Engineer: The target is a zinc finger protein from Saccharopolyspora, possibly just one domain of it, and the binder is an antibody Fv. What makes this site hard?

Analyst: It mixes chemistries. Greasy and aromatic side chains sit beside acids and bases, with strand backbone exposed between them. A binder needs apolar contact without burying a charge or polar group that goes unanswered. Both the structures and the binding outcomes here are computed, not measured, and may be mistaken.

Engineer: These are the sequences, numbered straight along each chain.

Target: MRETVYWLVGPGAKVRHAVEFAPGTFPGGQLLPTVCHRWIKVPFAGRGAAIDAITDRCHDCTDSVRPHQPCEVTWNA

Starting binder: VH: EVKLLESGPGLVAPSESLSITCTISGFSLTEYVVSWIRQPPGKGLEWLGVIMIRKYKRFNSLFKSRLSITRDNSKSQVFLEMDSLQTDDTAMYYCAKAHENQPIAYWGQGTSVTVSS VL: EIVMTQSPKFMSTSIGDRVNITCKATQNVGESLTWYQQKPGQSPQALIFLRANRHTGVPARFTGSGSGTDFTLTINNVKSEDLADYFCLQHNSITDTFGSGTKLEIK

The predicted pose of the binder on its target:
């Protein structure tokens, strides 16, 4: 079965990164490792509209994910 | 209580391979990232690489052709392997756990590896 | 690759002094900088995370400041137990990079 990655934008970021944790696993502000090894913060609740509009993806995360072809979900928590 | 314990061969001949086991307790490898770091005698710290909670890994580019990091979740163990050792690979080797907002937060005690004939 | 350069390499100071140790990054690392203390014969221990937050149990006389490319660890009222090596770590890249290290000696 394919594993799932979640595409997350941290506070103040302009691109999404892939993480291996589902929405709701950690509180806002906590650092999570991304599949490209950069650590980004879980966005805080109530910041949705500007963050949800960001669709661009980190190239390093995209390169890491591509060979594995996981299920991909956008994190809009 | 979080603990990490490195176990390695101590002495390795030049051109041979190194295998170090990090045995962890007090946390799950499915939840926390483990990094490998080394410190040559009297020198600074060198980041070697990381294994993430599932399949993703990253390596220091200087070592990536010689390094392998794997794990066995059922045994609570992470493994570092390094090929083609030379005398300048002599170092203390550490594994370390991430915690909250700290990617490298809790360190093992280290295991000394000497590369010598 | 992001290179972290620490200054000074060596520092000799007296009990009660104020010490500044700096790290410079070749690229912007935001606030993603951690400081470690390594006492003689011991493993490194986390001191400051996210440039300015003290790890549990770290005395208030240790403070971190800076952002971007320039970071400072300040030790106020140096004590004999502060004899150690100090390292910074950037974690804003696909690889992590430690600083070159600063050895602090107490006169």
């Amino acid at each position: 079965m394919r594993e799932t990655v979640y595409w997350l934008v941290g506070p103040g970021a302009k691109v999404r990164h892939a993480v291996e944790f589902a929405p709701g696993t950690f509180p806002g502000g906590q650092l999570l490792p991304t599949v490209c090894h950069r650590w980004i913060k879980v966005p805080f609740a109530g910041r949705g509209a500007a963050i949800d509009a960001i669709t661009d993806r980190c190239h390093d995360c995209t390169d890491s994910v591509r060979p594995h072809q996981p299920c991909e979900v956008t994190w809009n928590a | 209580e979080v603990k990490l314990l490195e176990s390695g061969p101590g002495l390795v001949a030049p051109s041979e391979s190194l295998s170090i086991t990090c045995t962890i307790s007090g946390f799950s490898l499915t939840e926390y990232v483990v990094s490998w770091i080394r410190q040559p005698p009297g020198k600074g710290l060198e980041w070697l690489g990381v294994i993430m909670i599932r399949k993703y890994k990253r390596f220091n580019s200087l070592f990536k052709s010689r390094l392998s990091i794997t794990r066995d979740n059922s045994k609570s163990q992470v493994f570092l392997e390094m090929d083609s050792l030379q005398t300048d690979d002599t170092a203390m080797y550490y594994c370390a756990k991430a915690h909250e907002n700290q990617p490298i937060a809790y360190w093992g005690q280290g295991t000394s590896v000497t590369v010598s004939s | 690759e992001i290179v972290m350069t620490q200054s000074p390499k060596f520092m000799s100071t007296s009990i009660g002094d104020r010490v500044n140790i700096t790290c410079k990054a070749t690229q912007n690392v935001g606030e993603s900088l951690t400081w470690y203390q390594q006492k003689p014969g011991q493993s490194p221990q986390a001191l400051i995370f996210l440039r300015a937050n003290r790890h549990t149990g770290v005395p208030a006389r240790f403070t971190g400041s800076g952002s971007g490319t320039d970071f400072t660890l300040t030790i106020n009222n140096v004590k004999s137990e502060d004899l150690a090596d100090y390292f910074c770590l950037q974690h804003n890249s696909i690889t992590d990079t430690f600083g070159s290290g600063t050895k602090l000696e107490i006169k």

Analyst: That binder is the first reference. Its heavy chain covers most of the site, from target Glu3 and Glu20 across to Trp39. The light chain adds contacts around target Cys36, His37, Asp60 and Lys41.

Engineer: Trial 1 pairs heavy tyrosine 56 to phenylalanine with heavy asparagine 101 to leucine. Tyr56 packs against target Val5, Glu20, Val35, Ser64 and His68; Asn101 hydrogen-bonds to the backbone of target Leu31. Should I expect the pair to leave binding intact, or change it?

Analyst: Change it, for the worse, by prediction. The reference stays. The model gives no trustworthy placement, so new contacts can't be read. Both swaps remove a polar group, which may be the cost, but the trial can't divide the blame.

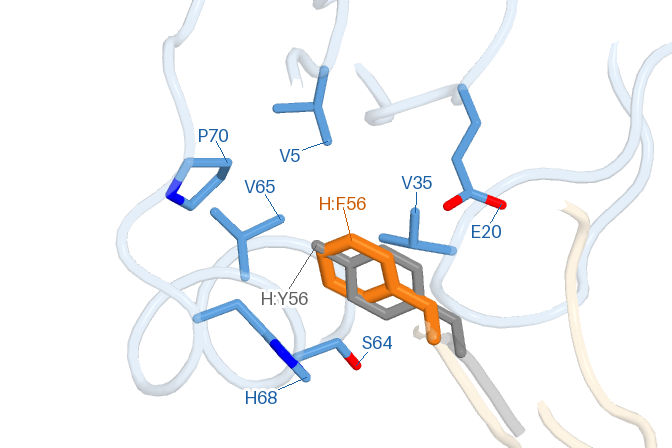
Heavy tyrosine 56 to phenylalanine, old side chain gray and new one orange, with target residues including Val5, Glu20, Val35 and His68 in blue. Throughout, dashed lines are the polar contacts of just the one model drawn; a bond that most other predictions lack is treated as absent in the text.

Engineer: Trial 2 makes heavy tyrosine 56 to arginine and light aspartate 96 to glutamate. Light Asp96 hydrogen-bonds to target His37 and packs on it. Does this strengthen or weaken the complex?

Analyst: It is predicted to weaken it, by a large margin, so the reference holds. Again there is no reliable pose. Arginine gives up the aromatic ring and brings a charge near target Val5 and Val35, a plausible problem, though the light-chain swap may contribute.

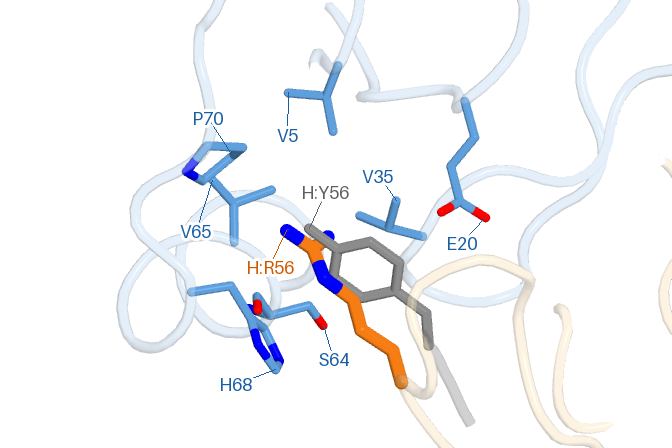
Heavy tyrosine 56 to arginine, laid onto the earlier design's pose, near target Val5, Glu20, Val35, Ser64 and His68.

Engineer: Trial 3 keeps that arginine swap at heavy Tyr56 but pairs it with light isoleucine 94 to serine. Light Ile94 packs on target Cys36 and Asp60. True or false: this would boost affinity for the target.

Analyst: False; predicted affinity goes far down, and the reference is unchanged. No dependable pose emerges here either. Serine offers less apolar surface than isoleucine, but arginine 56 is common to both large losses, which makes it the likelier suspect, not a proven one.

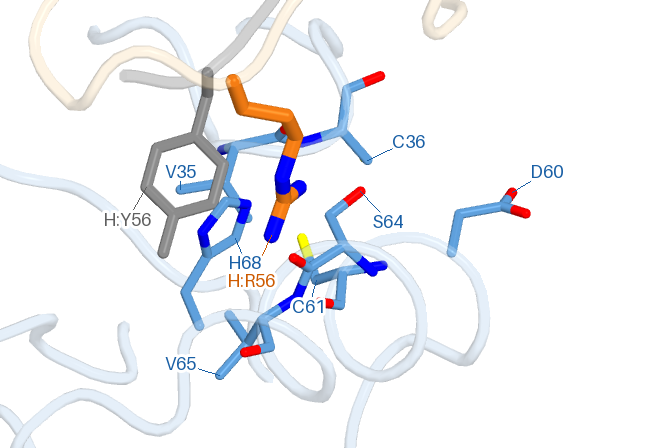
Heavy tyrosine 56 to arginine, laid onto the earlier design's pose, near target Val35, Cys36, Asp60, Ser64 and His68.

Engineer: Trial 4 enlarges two side chains: heavy valine 50 to isoleucine, which sits on target His37, and light isoleucine 94 to phenylalanine, on target Cys36 and Asp60. Does binding stay intact, or change?

Analyst: It changes for the worse, according to the prediction; the reference stays. Both new residues keep their predecessors' contacts. Nearby, heavy Met52 trades target Val35 for Pro33. Those contacts don't explain the loss, and neither swap can be singled out.

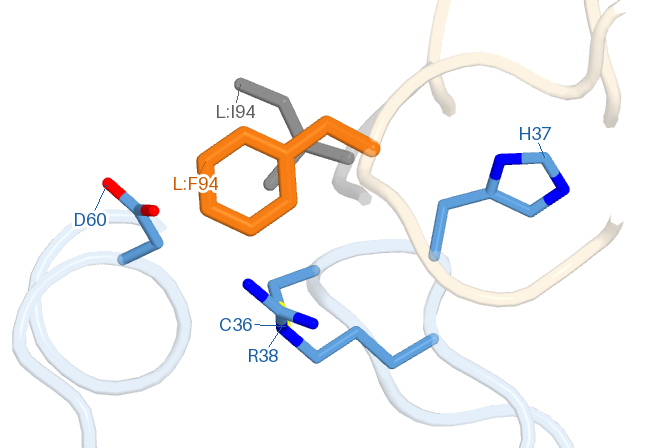
Light isoleucine 94 to phenylalanine, with target Cys36, His37, Arg38 and Asp60.

Engineer: Trial 5 returns to heavy tyrosine 56 to phenylalanine, now with heavy arginine 58 to threonine. Arg58 packs on target Cys36 and His37 and hydrogen-bonds to Ser64. Is the complex stronger or weaker?

Analyst: Weaker, the model predicts, so the reference remains. Phe56 keeps all of tyrosine's packing and adds target Val65, while Thr58 only grazes Val35. Heavy Val33 also loses Trp39. The missing tyrosine hydroxyl or the lost arginine contacts could be responsible; the pair doesn't say which.

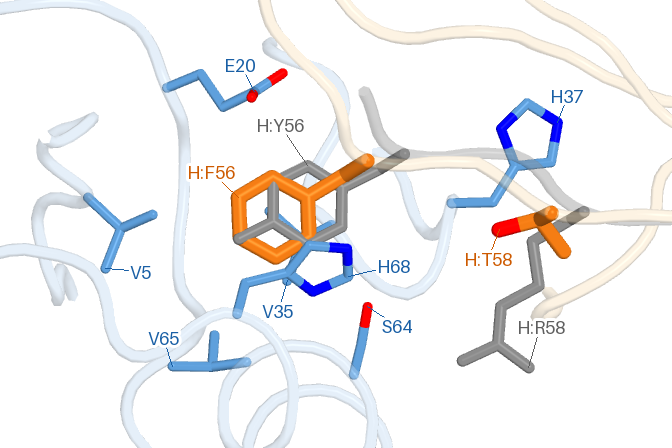
Heavy tyrosine 56 to phenylalanine and heavy arginine 58 to threonine, with target Val5, Glu20, Val35, His37, Ser64, Val65 and His68.

Engineer: Trial 6 tests heavy arginine 58 to threonine alongside light isoleucine 94 to threonine. The old residues hold target Cys36 and His37 with Ser64, and Cys36 with Asp60, respectively. True or false: affinity goes up.

Analyst: False; predicted affinity stays about level, and the reference is kept. Light Thr94 retains both contacts. Heavy Thr58 merely skims target Val35, Cys36 and His37, and heavy Met52 lets go of Thr34 and Val35. Why so much lost contact costs so little isn't clear from the structure.

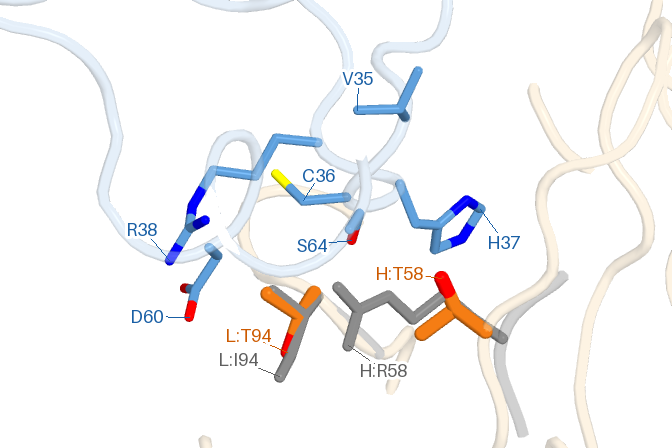
Light isoleucine 94 to threonine and heavy arginine 58 to threonine, with target Val35, Cys36, His37, Arg38, Asp60 and Ser64.

Engineer: Trial 7 puts an acid at the tyrosine position: heavy tyrosine 56 to glutamate, with light asparagine 92 to lysine. Light Asn92 just grazes target Arg38. Should I expect a change?

Analyst: Yes, a large one for the worse, as predicted. The reference stands, and no pose is reliable enough to read. Like arginine, glutamate replaces the ring with a charge, and here target Glu20 is an acidic neighbor. Lysine near target Arg38 may add repulsion, so the fault isn't isolated.

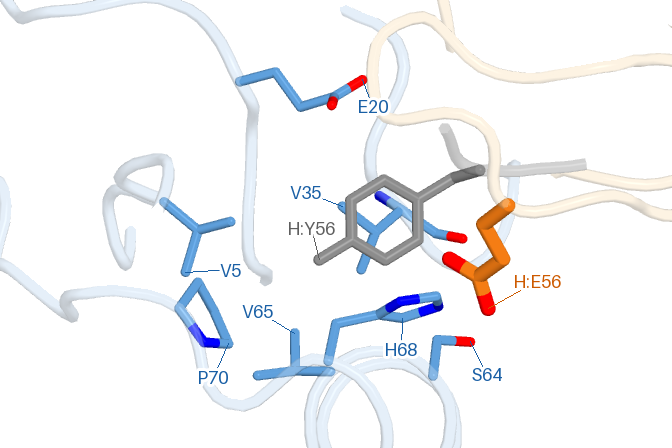
Heavy tyrosine 56 to glutamate, laid onto the earlier design's pose, near target Val5, Glu20, Val35, Ser64 and His68.

Engineer: Trial 8 combines heavy proline 103 to valine with light serine 93 to asparagine. Pro103 packs on target Trp39; light Ser93 lightly touches His37 and Arg38. Does the pair strengthen or weaken the complex?

Analyst: It strengthens it, by prediction, and becomes the new reference. Val103 still packs on target Trp39, and Asn93 still touches His37 and Arg38 lightly. Heavy Met52 loses Thr34 and light Asp96 loses its packing on His37, so the contacts don't explain the gain. Credit belongs to the pair.

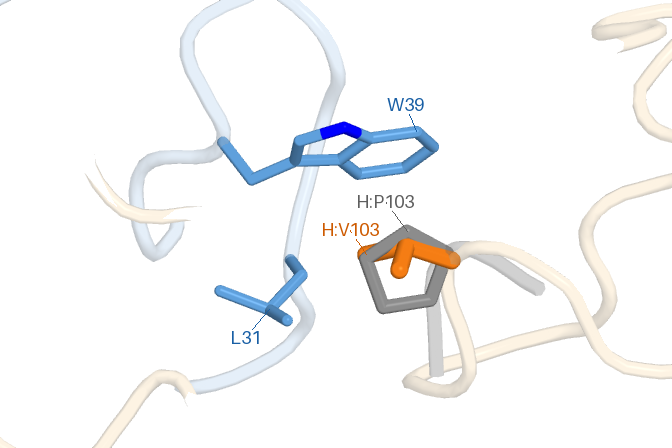
Heavy proline 103 to valine, with target Leu31 and Trp39.

Engineer: From that reference, trial 9 makes heavy arginine 58 to valine and light histidine 91 to serine. Arg58 now hydrogen-bonds to the backbone of target Cys36 as well as to Ser64, and packs on Cys36 and His37. Light His91 skims Trp39. True or false: affinity rises.

Analyst: False; affinity is predicted to fall sharply, and the reference is retained. The pose is too uncertain for contacts. Valine's side chain can't hydrogen-bond as arginine's does, a likely handicap, though the histidine swap came along too.

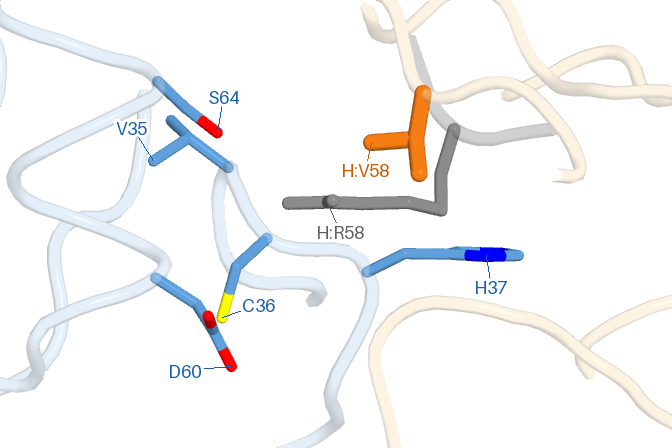
Heavy arginine 58 to valine, with target Val35, Cys36, His37, Asp60 and Ser64.

Engineer: Trial 10 trims heavy isoleucine 53 to alanine and changes light asparagine 92 to serine. Ile53 packs on target Phe21, and its backbone hydrogen-bonds to Glu20. Light Asn92 has no steady contact now. Intact, or changed?

Analyst: Changed for the better, the prediction says, and this pair becomes the reference. Ala53 keeps both the packing on target Phe21 and the backbone bond to Glu20, while light Ser92 grazes Arg38. A small side chain seems to suffice at 53, but the two swaps share the credit.

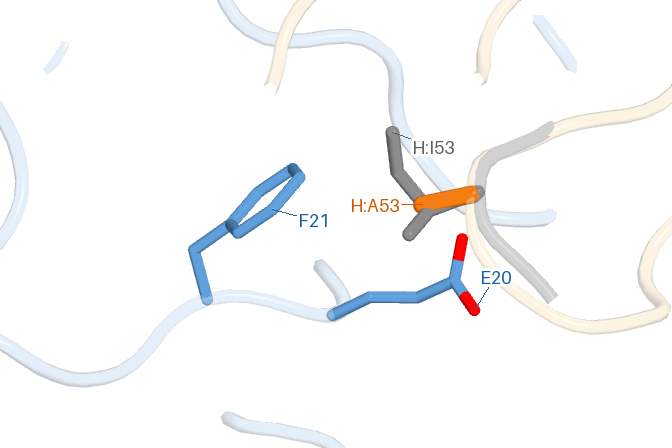
Heavy isoleucine 53 to alanine, with target Glu20 and Phe21.

Engineer: Trial 11 retries heavy arginine 58 to valine, this time with light glutamate 31 to aspartate. Arg58 has the same contacts as before; light Glu31 has no steady contact in this reference. Stronger or weaker?

Analyst: Much weaker, by prediction, so the reference doesn't move. Val58 still packs on target Cys36 and His37 but loses the hydrogen bonds to Cys36 and Ser64. Light Asp31 gains a salt bridge with Lys41, and heavy Lys55's backbone bonds to Glu20. Those gains don't appear to make up for arginine's lost polar contacts.

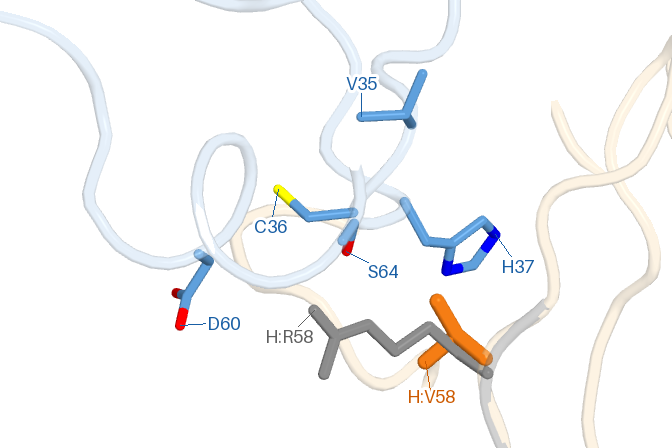
Heavy arginine 58 to valine, with target Val35, Cys36, His37, Asp60 and Ser64.

Engineer: Trial 12 stays on the light chain: serine 32 to isoleucine, plus asparagine 93 back to serine. Ser32 has no steady target contact, and Asn93 brushes His37 and Arg38. True or false: this boosts affinity.

Analyst: False; predicted affinity goes down, and the reference stays. Ile32 now grazes target Trp39, and Ser93 brushes the same two residues as asparagine did. The contacts offer no clear reason.

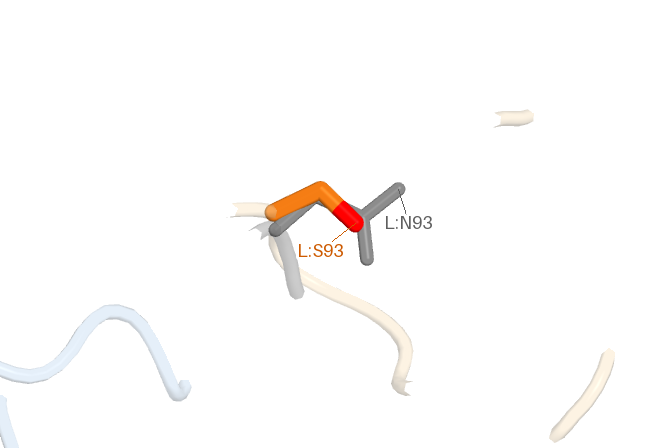
Light asparagine 93 to serine, with no target residue close enough to be drawn.

Engineer: Trial 13 is a single swap, heavy asparagine 101 to isoleucine. Asn101 packs on target Leu31 and hydrogen-bonds to its backbone. Does binding hold, or change?

Analyst: It changes for the worse, and by a lot, in the prediction. The reference is kept. Ile101 touches target Gln30, Leu31, Leu32, Pro33 and Trp39 only loosely. Heavy Arg58 loses its bond to the Cys36 backbone, and light Leu50 its packing on Leu31. An apolar side chain can't replace asparagine's hydrogen bond, which probably matters.

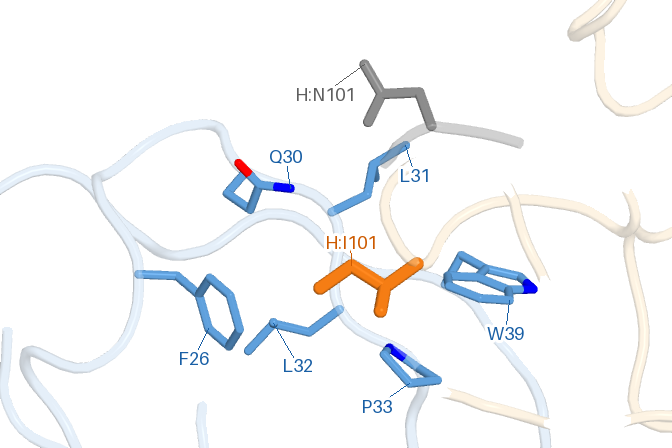
Heavy asparagine 101 to isoleucine, with the old binder laid onto the new pose, near target Gln30, Leu31, Leu32, Pro33 and Trp39.

Engineer: Trial 14 joins heavy valine 33 to tyrosine with heavy valine 103 back to proline. Val33 packs on target Pro33 and Trp39, and Val103 on Trp39. Does that strengthen or weaken the complex?

Analyst: It weakens it greatly, by prediction; the reference remains. No pose can be relied on. Tyrosine's extra bulk may fit poorly, but the return to proline is tangled up in the result.

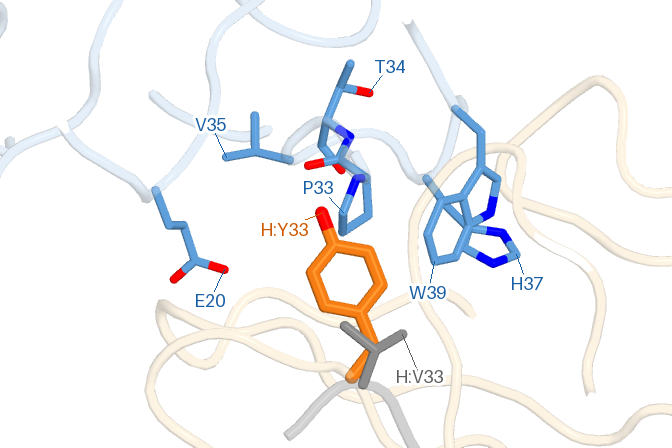
Heavy valine 33 to tyrosine, laid onto the earlier design's pose, near target Glu20, Pro33, Thr34, His37 and Trp39.

Engineer: Trial 15 is heavy lysine 55 to glycine alone. Lys55 forms a salt bridge with target Glu3 and both packs on and hydrogen-bonds to His68. True or false: affinity goes up.

Analyst: True; affinity is predicted to go up, and glycine joins the reference. Gly55 only lightly touches target Glu20 and His68. Elsewhere, heavy Arg54 now packs on Phe21 and light Glu31 regains its salt bridge with Lys41. Those gains may offset the lost ones, but the contacts don't settle why the balance is favorable.

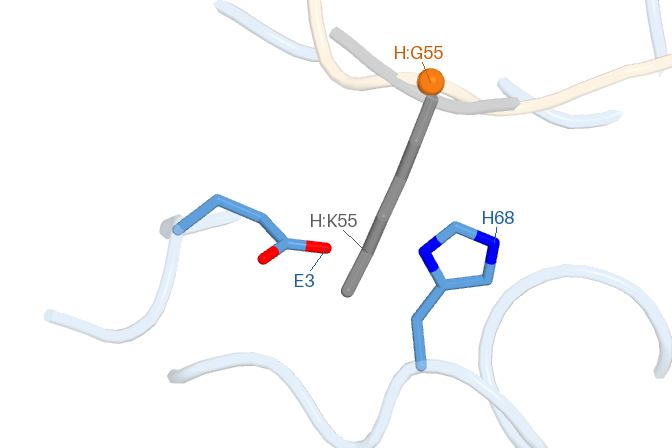
Heavy lysine 55 to glycine, with target Glu3 and His68.

Engineer: Trial 16 pairs heavy arginine 54 to glutamine with light isoleucine 94 to threonine. Arg54 packs on target Glu20 and Phe21, with a backbone bond to Glu20. Ile94 packs on Cys36, Arg38 and Asp60, with a backbone bond to His37. Intact, or changed?

Analyst: Essentially intact, the model predicts, so the reference stays. Gln54 packs on target Glu3 and Glu20, keeps the backbone bond, and adds side-chain bonds to the backbones of Thr4 and Glu20. It loses Phe21, and heavy Tyr56 loses a hydrogen bond to Glu3. Light Thr94 keeps every contact. Glutamine's polarity may compensate for the missing charge.

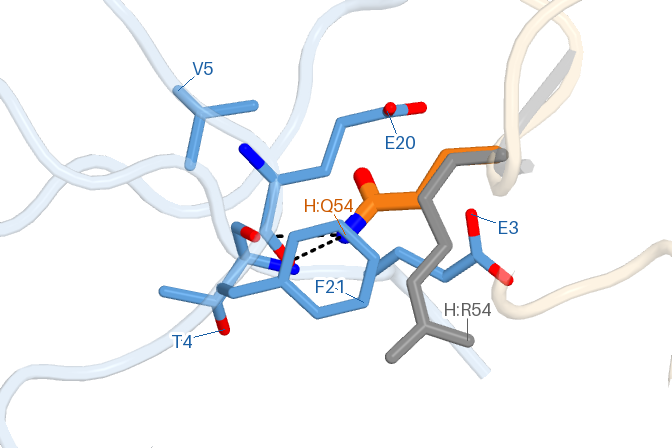
Heavy arginine 54 to glutamine, with target Glu3, Thr4, Val5, Glu20 and Phe21.

Engineer: Trial 17 takes heavy valine 33 to tyrosine by itself, from the same packing on target Pro33 and Trp39. Does it strengthen or weaken the complex?

Analyst: It weakens it, by prediction, and the reference is unchanged. Tyr33 hydrogen-bonds to target Glu20 and packs on it and Pro33, but gives up Trp39. Heavy Ala98 also loses Trp39, while Arg58 and Asn101 lose their bonds to the backbones of Cys36 and Leu31. The larger side chain probably disturbs its neighbors more than its new bond repays.

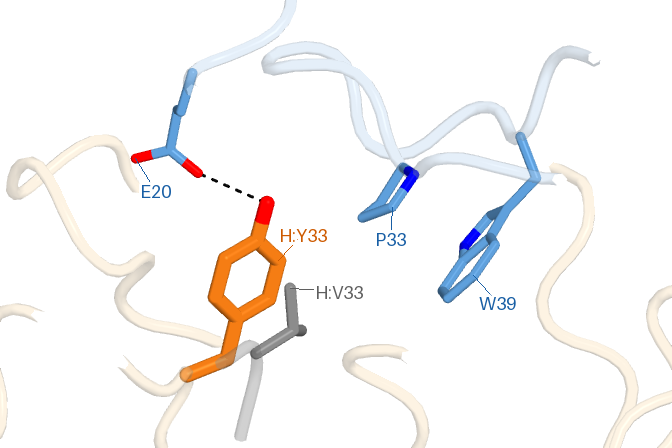
Heavy valine 33 to tyrosine, with target Glu20, Pro33 and Trp39.

Engineer: So which design finishes as the best?

Analyst: The one from trial 15. It carries heavy Ala53, Gly55 and Val103 with light Ser92 and Asn93, and is predicted to bind far better than the start.

Final binder: VH: EVKLLESGPGLVAPSESLSITCTISGFSLTEYVVSWIRQPPGKGLEWLGVIMARGYKRFNSLFKSRLSITRDNSKSQVFLEMDSLQTDDTAMYYCAKAHENQVIAYWGQGTSVTVSS VL: EIVMTQSPKFMSTSIGDRVNITCKATQNVGESLTWYQQKPGQSPQALIFLRANRHTGVPARFTGSGSGTDFTLTINNVKSEDLADYFCLQHSNITDTFGSGTKLEIK

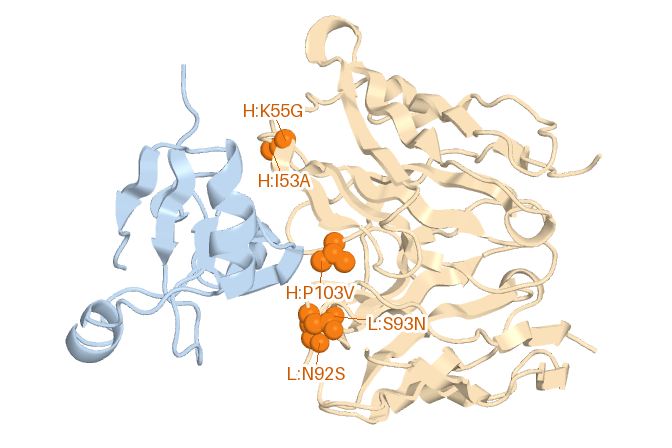
The whole final complex, target pale blue and binder pale orange, with side chains that differ from the start as orange spheres.

Engineer: What does this target want from a binder?

Analyst: The predictions favor tyrosine at heavy 56, against target Val5, Val35 and His68. Charged replacements always came with large losses, and phenylalanine with smaller ones, though always beside another swap. Heavy 101 wants asparagine, for the Leu31 backbone; isoleucine alone costs a lot. Heavy 33 wants compact, apolar valine beside Pro33 and Trp39, since tyrosine alone does worse.

At heavy 58, arginine's polar reach to Cys36 looks useful. Valine fell far short in two pairings, yet threonine held level in one, so arginine isn't strictly required. Heavy 54 tolerates arginine or glutamine near Glu20, and light 94 accepts isoleucine or threonine by Cys36 and Asp60; phenylalanine and serine there appeared only in losing pairs.

Engineer: And the positions that changed?

Analyst: Glycine at heavy 55 is the one gain isolated to a single swap, so a salt bridge to Glu3 isn't worth keeping for its own sake. Small alanine at 53 and valine at 103, against Phe21 and Trp39, are favored only as parts of pairs, as are light Ser92 and Asn93. Above all, avoid charge at heavy 56, apolar side chains at heavy 101, and added bulk at heavy 33.